Designing a minibinder against VPS4-associated protein 1

The target is VPS4-associated protein 1 from Kazachstania heterogenica.

Target sequence: MNNEYIRRKVADKDIQLCLICHKLTSTVLFNKSGPDWIYSCDIHLDDNPQFVVPLHSDEYYKAVEELRCCQERLSQLNSKDEQSKSWDGWITTIFNKKREVEKNKNKDKDTIDEEIKDNNTGNSTSKADATPELVRKELQLKYDTALETMTMLQKQNKRFKLSDKIFQHRLQFHRDQKRRLHQLKKQEELMKREAANYSNTDPSELISKFNFPTAPKSSLE

Starting binder sequence: GGSSEISAAFSAARDGELSRSEIYDLIELIMDNPPAFAAFIDDEDDDDDDEAISLYIALQRAVQ

Predicted starting complex, target first:
């Protein structure tokens, strides 16, 4: 049995108690490879790594990485702007100008290629002043697009992985269910054979065989 | 194969035509052959998937 559960909804007639809070829910985590199922309210599936971890697509993780990159680049641009505007900013700018001549290599590759393409219309505008503003606008657009993509994929996600501890309990429960099913089949077969063998069976004897079946403990505890 | 057998059994279960012994046999078939049940679920539309899963859960509860 693989550790992959798909969130599904069941009909109102089939609602059961949530494993965690014991309120009625129509939400089920279903595992095709068992099969196995767990009732859980939708709210317990969010930010609850002791219970479940969402299994996101590769596109989701690409969007998260793009968001992180854009955030870091925007934060760098904000720090430089604040440095330029402070009392210390004019001194730092003078010293960094000398040092940037020495370390041109790393910043030119990332900044110049994108800024030059977007600045095609700027004539009288200082390229230094317009370039950071255009880079910021482009990074903000990339950020907003990646955020929208990530949010959409997160909302659409139905795949979950149980925490290892809970999944091991589900594996054991699944084995116990198989064993219990086999016992129930044997008991049913025996009852049918005994019923077929008795003509005029004493009702008290049948009642004593059926009166005290022990109910199995529910897996939904 | 096994997917069509599961489909016929679910149709009979939906109509209330399975005996208790037949319900045990169906559950055992599914638990012993999860790929056949997974193929049956995947063959139906997403809306029908939820119905098949609900019926399987209901069968499991009825025998416990």
């Amino acid at each position: 049995m693989n550790n992959e559960y798909i969130r599904r909804k069941v009909a109102d007639k089939d609602i059961q108690l949530c494993l965690i809070c014991h309120k009625l829910t129509s939400t089920v985590l279903f595992n095709k490879s068992g099969p196995d199922w767990i009732y859980s309210c939708d709210i317990h599936l969010d930010d609850n790594p002791q219970f479940v971890v969402p299994l996101h697509s590769d596109e989701y993780y690409k969007a998260v990485e793009e968001l992180r990159c854009c955030q870091e680049r925007l934060s760098q641009l904000n720090s430089k702007d604040e440095q330029s505007k402070s009392w210390d900013g004019w001194i730092t700018t003078i010293f960094n100008k000398k040092r940037e001549v020495e370390k041109n290599k790393n910043k030119d590759k990332d900044t110049i290629d994108e800024e030059i393409k977007d600045n095609n219309t700027g004539n009288s505008t200082s390229k230094a002043d317009a370039t950071p503003e255009l880079v910021r606008k482009e990074l903000q657009l990339k950020y907003d697009t990646a955020l929208e993509t990530m949010t959409m994929l997160q909302k659409q996600n139905k795949r979950f992985k149980l925490s290892d501890k809970i999944f091991q309990h589900r594996l054991q429960f699944h084995r116990d269910q198989k064993r219990r099913l086999h016992q129930l089949k044997k008991q049913e077969e025996l009852m049918k054979r005994e019923a077929a063998n008795y003509s005029n069976t004493d009702p008290s004897e049948l009642i004593s065989k059926f009166n005290f079946p022990t109910a199995p403990k529910s897996s939904l505890e | 194969g096994g997917s069509s057998e599961i489909s016929a059994a679910f149709s009979a279960a939906r109509d209330g035509e399975l005996s208790r012994s037949e319900i045990y046999d169906l559950i055992e078939l599914i638990m012993d052959n999860p790929p056949a049940f997974a193929a049956f679920i995947d063959d139906e539309d997403d809306d029908d998937d939820d119905e098949a899963i609900s019926l399987y859960i209901a069968l499991q509860r009825a025998v416990q």

Every structure and outcome here comes from a computer model's assessment of the interface, with no laboratory measurement behind it.

1. In the binder, A38 of helix 3 rests against target K32, and D50 of helix 4 forms a salt bridge with target R8. What do the mutations A38F and D50N do together? Prediction: The design ranks lower than the parent sequence, the best so far, which is kept. F38 lies against target F30 and P35, while binder F37 loses its contact with F30. Uncharged N50 only grazes R8, and polar contacts with target K178 disappear. Competition between the phenylalanines or the lost charge could be responsible.

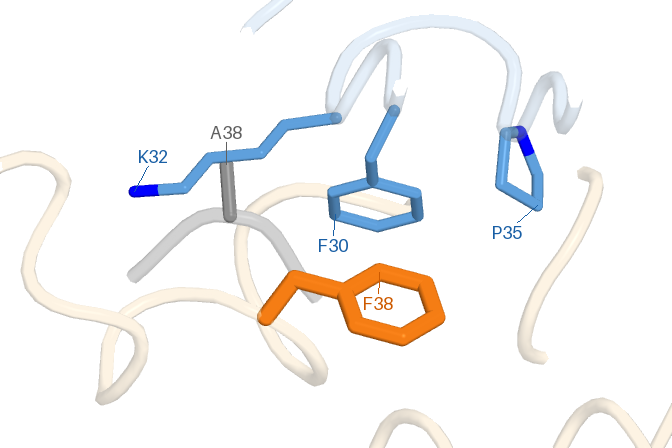
A38F beside target F30, K32 and P35, with the old side chain gray, the new one orange and target residues blue. Dashes in these pictures mark polar contacts in a single prediction; only those that persist from model to model count as bonds in the text.

2. Binder I57, in helix 4, leans on target W37. How does I57V, one carbon smaller, fare? Prediction: It comes out far behind. V57 still touches W37, and binder S54 gains a hydrogen bond to target D14. Valine may cover the tryptophan less well, but the contacts do not explain so large a drop.

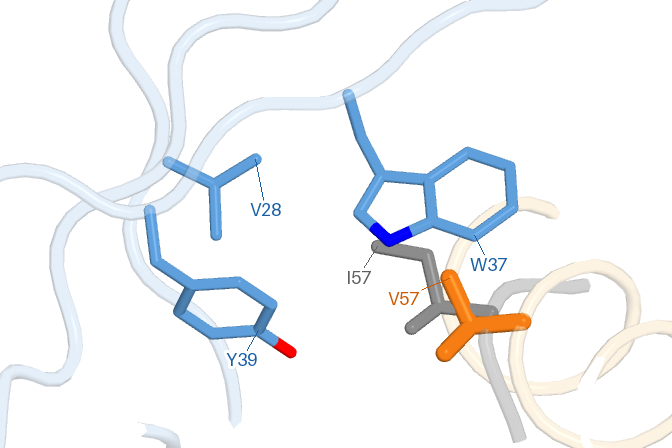
I57V with target V28, W37 and Y39.

3. What if the same isoleucine against target W37 is cut back further, with I57A? Prediction: The mutation is deleterious in the model, though less so than valine. A57 keeps contact with W37, while binder S54 meets target D14 and the backbone of binder Q64 forms a hydrogen bond with target R180. Isoleucine seems to fit better than either smaller residue, but the penalty does not simply follow size.

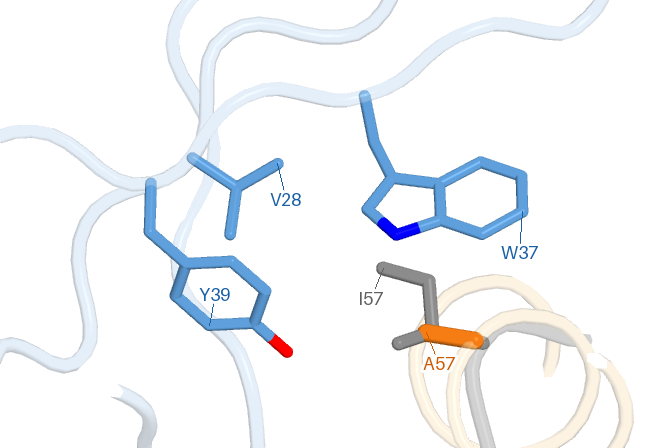
I57A with target V28, W37 and Y39.

4. Binder E28, in helix 2, lies along target L181 and K185 and forms a salt bridge with the latter. Binder D46, in helix 4, only brushes target R8. What follows from E28D with D46Q? Prediction: The ranking hardly moves, so the parent sequence stays. D28 gives up the packing but keeps the bridge, Q46 finds no lasting partner, and binder R20 pairs with target E188. Glutamate's extra length appears dispensable.

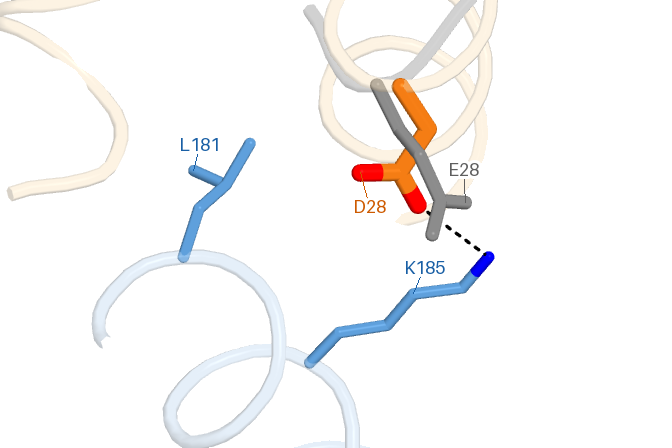
E28D with target L181 and K185.

5. Binder I30, in helix 2, sits against target P35, while S54, in helix 4, skims target V10, A11 and D14. How does the design respond to I30K and S54V? Prediction: It ranks far lower. The model cannot place the binder with confidence, so there are no new contacts to read. A charge at a nonpolar contact or a branched side chain in a tight space might be the cause.

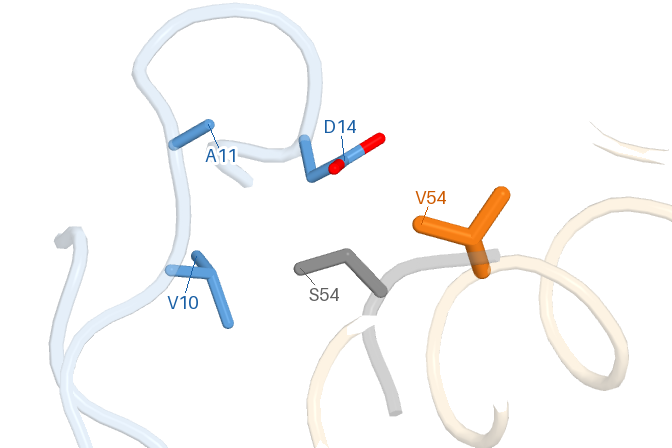
S54V with target V10, A11 and D14.

6. Binder R20, in helix 2, makes only glancing contact with target E188, and binder E28 meets target L181 and K185. What happens when R20K accompanies E28D? Prediction: The pair is neutral. K20 remains at the margin of E188, and D28 touches L181 while bridging to K185. Both mutations preserve charge, which probably explains why so little changes.

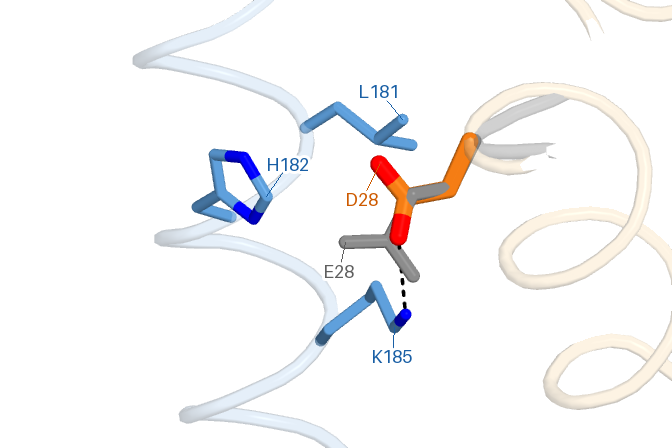
E28D with target L181, H182 and K185.

7. Return to binder I30, against target P35. What is the effect of I30V alone? Prediction: It ranks level with the parent sequence. V30 still meets P35, although binder D49 loses its salt bridge to target R8. A smaller nonpolar side chain seems sufficient for this proline.

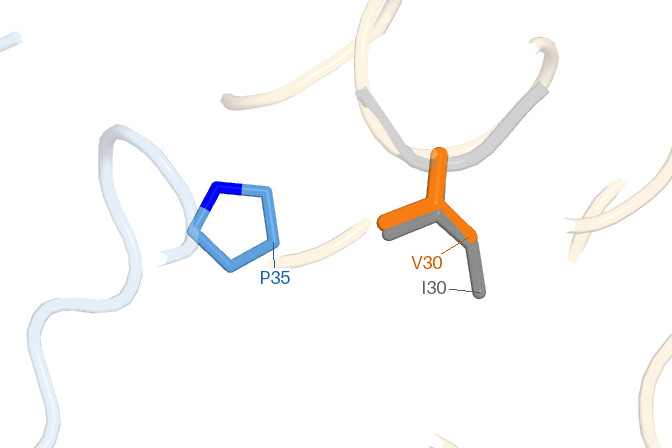
I30V with target P35.

8. Binder A38 touches target K32, and binder D50 pairs with target R8. Where do A38L and D50T leave the design? Prediction: They leave it far behind, with no reliable placement on the target. As in step 1, position 38 grows while position 50 loses its charge. Crowding or weaker electrostatic attraction could explain both results, and neither step separates the two.

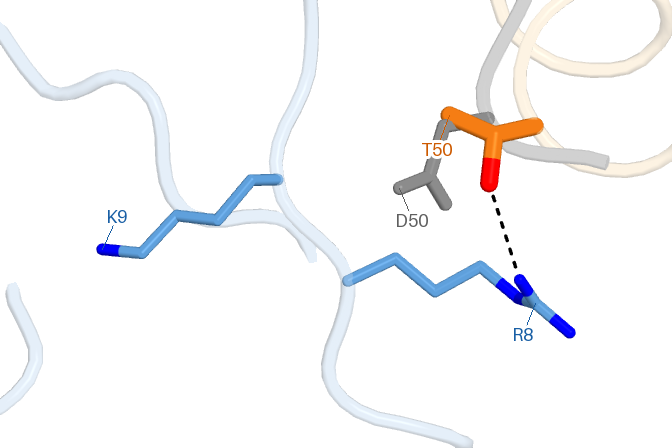
D50T with target R8 and K9.

9. What if binder I57, on target W37, takes a long, charged side chain through I57R? Prediction: The design ranks lower. R57 lies against both W37 and target Y39 and forms a hydrogen bond with Y39, so added contacts need not mean improvement. With valine and alanine also behind, this aromatic patch appears to prefer isoleucine's particular nonpolar shape.

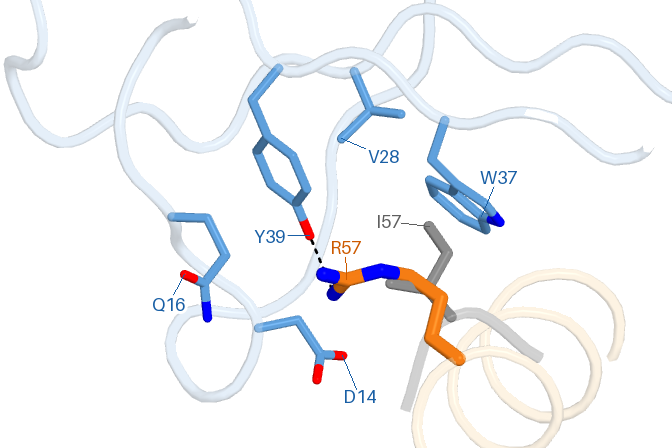
I57R with target D14, Q16, V28, W37 and Y39.

10. One helical turn away, binder I53 nestles against target R8 and F30. How does I53V compare? Prediction: It is neutral and is not kept. V53 holds both contacts, and binder E28 now also touches target H182. The substitution that is so costly at position 57 is tolerated here, perhaps because valine still covers enough of this surface.

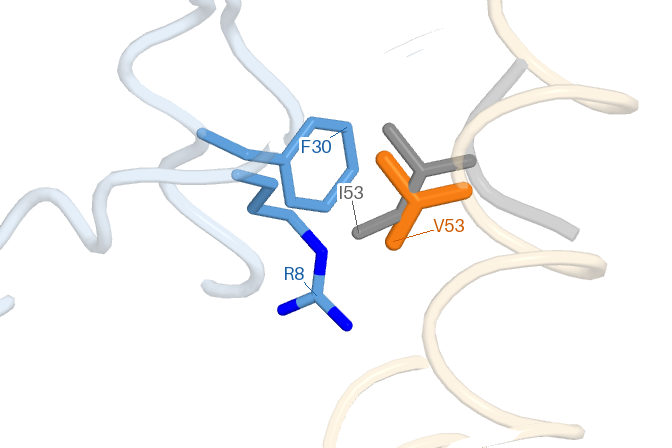
I53V with target R8 and F30.

11. Binder Y24, in helix 2, spreads across L181, L184, K185 and E188 of a target helix. What does Y24I bring? Prediction: It ranks higher and becomes the parent sequence. I24 keeps all of those partners except L181. Binder R20 now lies against E188 and forms a salt bridge with it, while binder D32 loses its bridge to target K178. The compact side chain may let the helices settle together better, since the R20 bridge also appears in step 4 without a gain.

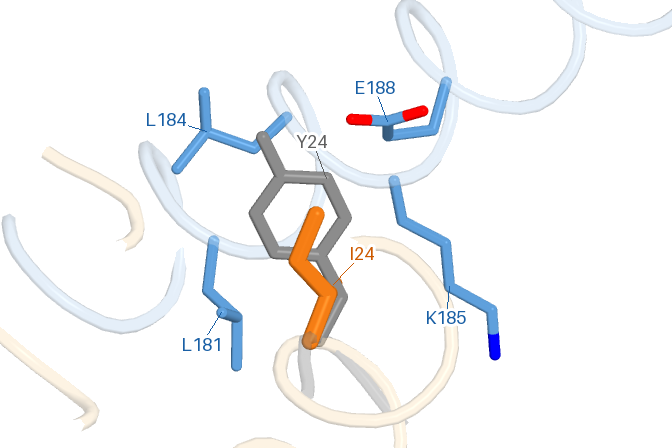
Y24I with target L181, L184, K185 and E188.

12. Binder F37, in helix 3, is set against target F30 and P35. What happens when F37L removes its ring? Prediction: The design ranks about the same, and F37 stays. L37 retains both partners, while binder I24 reaches target L181 and binder P34 reaches P35. The site seems to need nonpolar surface more than an aromatic ring.

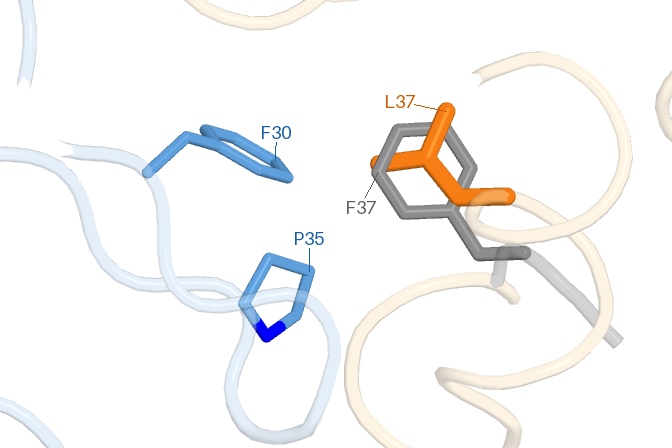
F37L with target F30 and P35.

13. Binder F37 meets target F30 and P35, and binder V63, late in helix 4, scarcely reaches target L184. How do F37W and V63L fare? Prediction: They come out far behind. The binder's W37 keeps both partners and L63 settles against L184, while binder S54 loses contact with target V10. The added bulk may shift the binder, but the contacts offer little explanation, and neither mutation can be singled out.

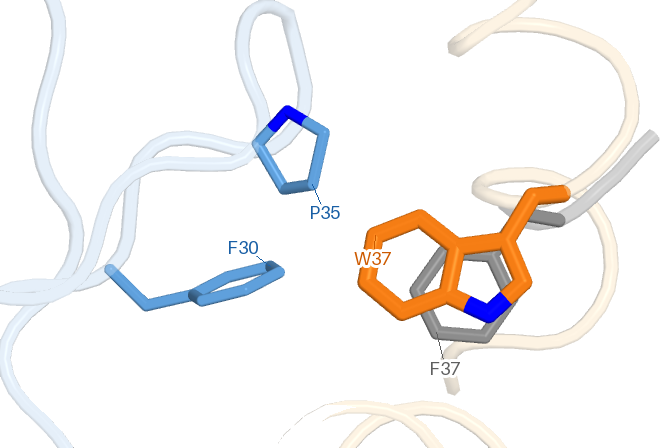
F37W with target F30 and P35, the old binder laid onto the new pose.

14. Binder E28 lies along target L181 and bridges to K185, while Q60, in helix 4, touches target W37. What comes of E28V with Q60H? Prediction: The pair is beneficial in the model, and both mutations enter the parent sequence. The binder's V28 gives up the bridge but lies against target L181, H182 and K185. H60 keeps W37 and adds a hydrogen bond to target Q177. Binder D32 regains its bridge to target K178 and forms a hydrogen bond with H182. Closer nonpolar packing, the new polar contacts or both may account for the gain.

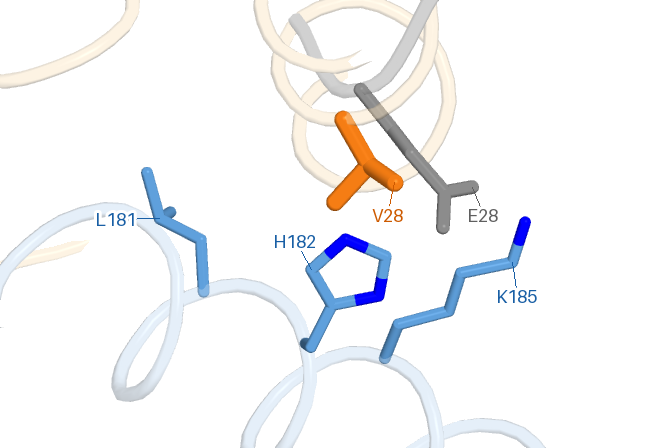
E28V with target L181, H182 and K185.

15. Binder F37 still contacts target F30 and P35, and binder S54 sits at the edge of target V10, A11 and D14. What do F37M and S54A change? Prediction: The design comes out even, and neither is kept. M37 touches only P35, A54 tucks against V10 and D14, and binder D42 loses its salt bridge to target K32. Gains and losses may cancel, or these contacts may matter little.

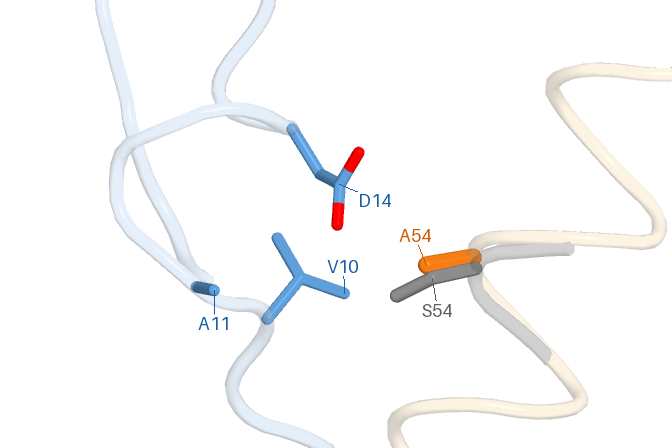
S54A with target V10, A11 and D14.

16. Binder D42, in helix 3, pairs with target K32, while D45, in the following loop, has no consistent partner. What is the result of D42N and D45I? Prediction: They are neutral, leaving the parent sequence in place. N42 replaces the salt bridge with a hydrogen bond to K32, and I45 stays clear of the target. Neither charge appears essential.

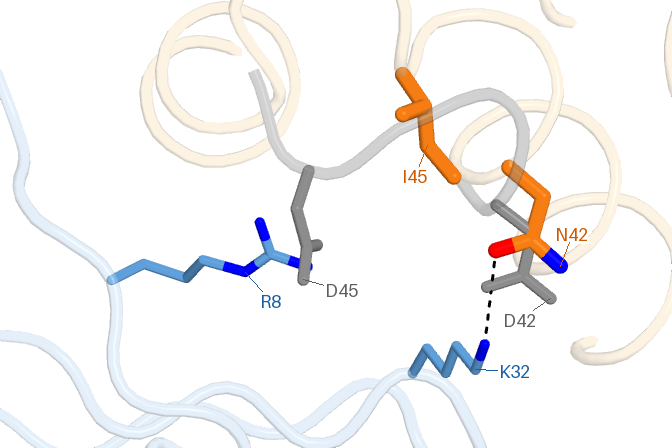
D42N and D45I with target R8 and K32.

17. Binder E44, in that loop, makes no lasting target contact, and D49, in helix 4, forms a salt bridge with target R8. How do E44L and D49V rank? Prediction: They come out ahead and are both carried forward. L44 remains off the interface, V49 rests against R8, and binder D46 takes up a salt bridge to that arginine. Valine may suit arginine's nonpolar stem while nearby aspartates satisfy its charge. Less repulsion within this acidic stretch could also help, so the credit cannot go to one mutation.

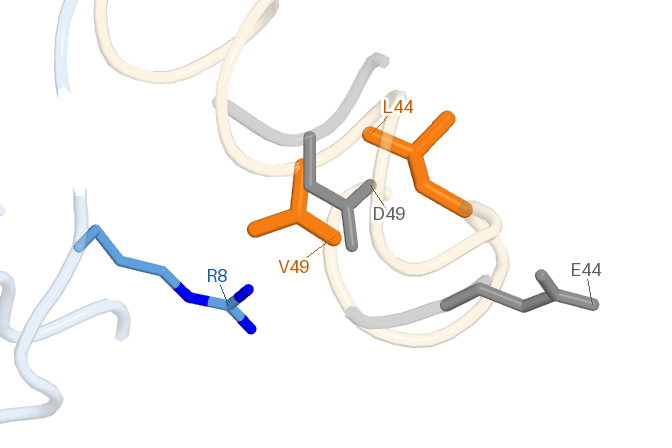
D49V and E44L with target R8.

18. Binder D42 and D50 form salt bridges with target K32 and R8, respectively. What happens with D42G and D50E? Prediction: The ranking is essentially unchanged, and the parent sequence stands. G42 loses touch with the target, and E50 lies along target R8 and K9 without a bridge. Neither bridge seems indispensable here, perhaps because position 50 remains acidic and binder D46 is available to R8.

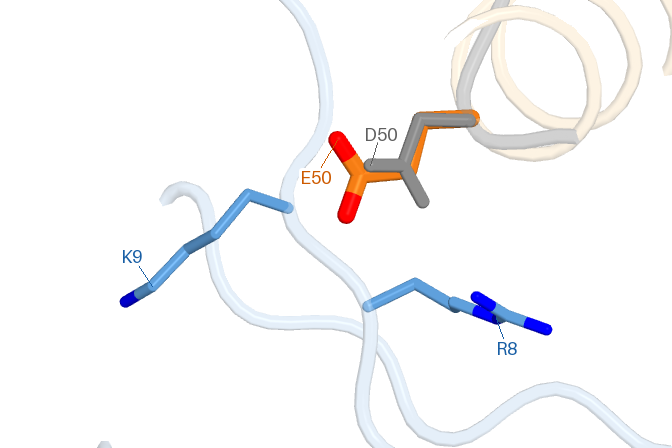
D50E with target R8 and K9.

The best design comes from step 17 and carries Y24I, E28V, E44L, D49V and Q60H. It ranks far higher than the start, with a confidently predicted interface.

Final binder sequence: GGSSEISAAFSAARDGELSRSEIIDLIVLIMDNPPAFAAFIDDLDDDDVDEAISLYIALHRAVQ

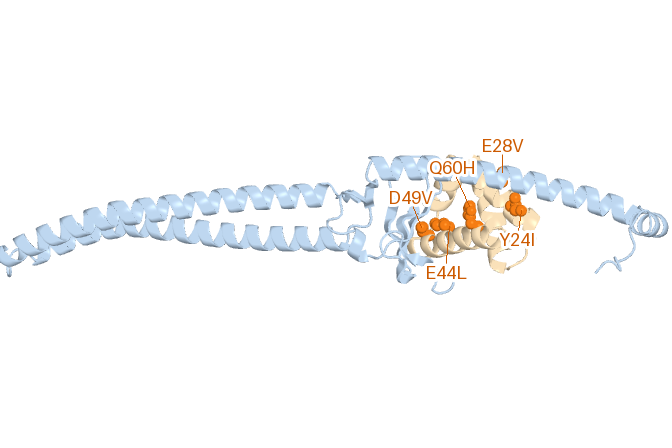
The final complex, with the target pale blue, the binder pale orange and side chains that differ from the start shown as orange spheres.

What does this target want from a binder? Along the target helix from H174 to E188, the predictions favor compact nonpolar side chains: isoleucine at binder position 24 and valine at 28, the latter tested alongside H60. Binder I27 and M31 extend that surface, and R20, D25 and D32 flank it with salt bridges, though only R20 among these five is varied.

At target W37, the predictions favor isoleucine at binder position 57, with histidine at 60 also reaching target Q177. The patch formed by target F30 and P35 accepts more variety: isoleucine or valine at binder positions 30 and 53, and phenylalanine, leucine or methionine at 37. Around target R8, the favored arrangement is valine at binder position 49, introduced with L44, between acidic residues at 46 and 50. The salt bridge from binder position 42 appears optional.

The predictions argue against valine, alanine or arginine at binder position 57. They also disfavor enlarging position 38 while neutralizing 50, combining I30K with S54V, and combining F37W with V63L, although those warnings apply to the pairs and not to either member alone.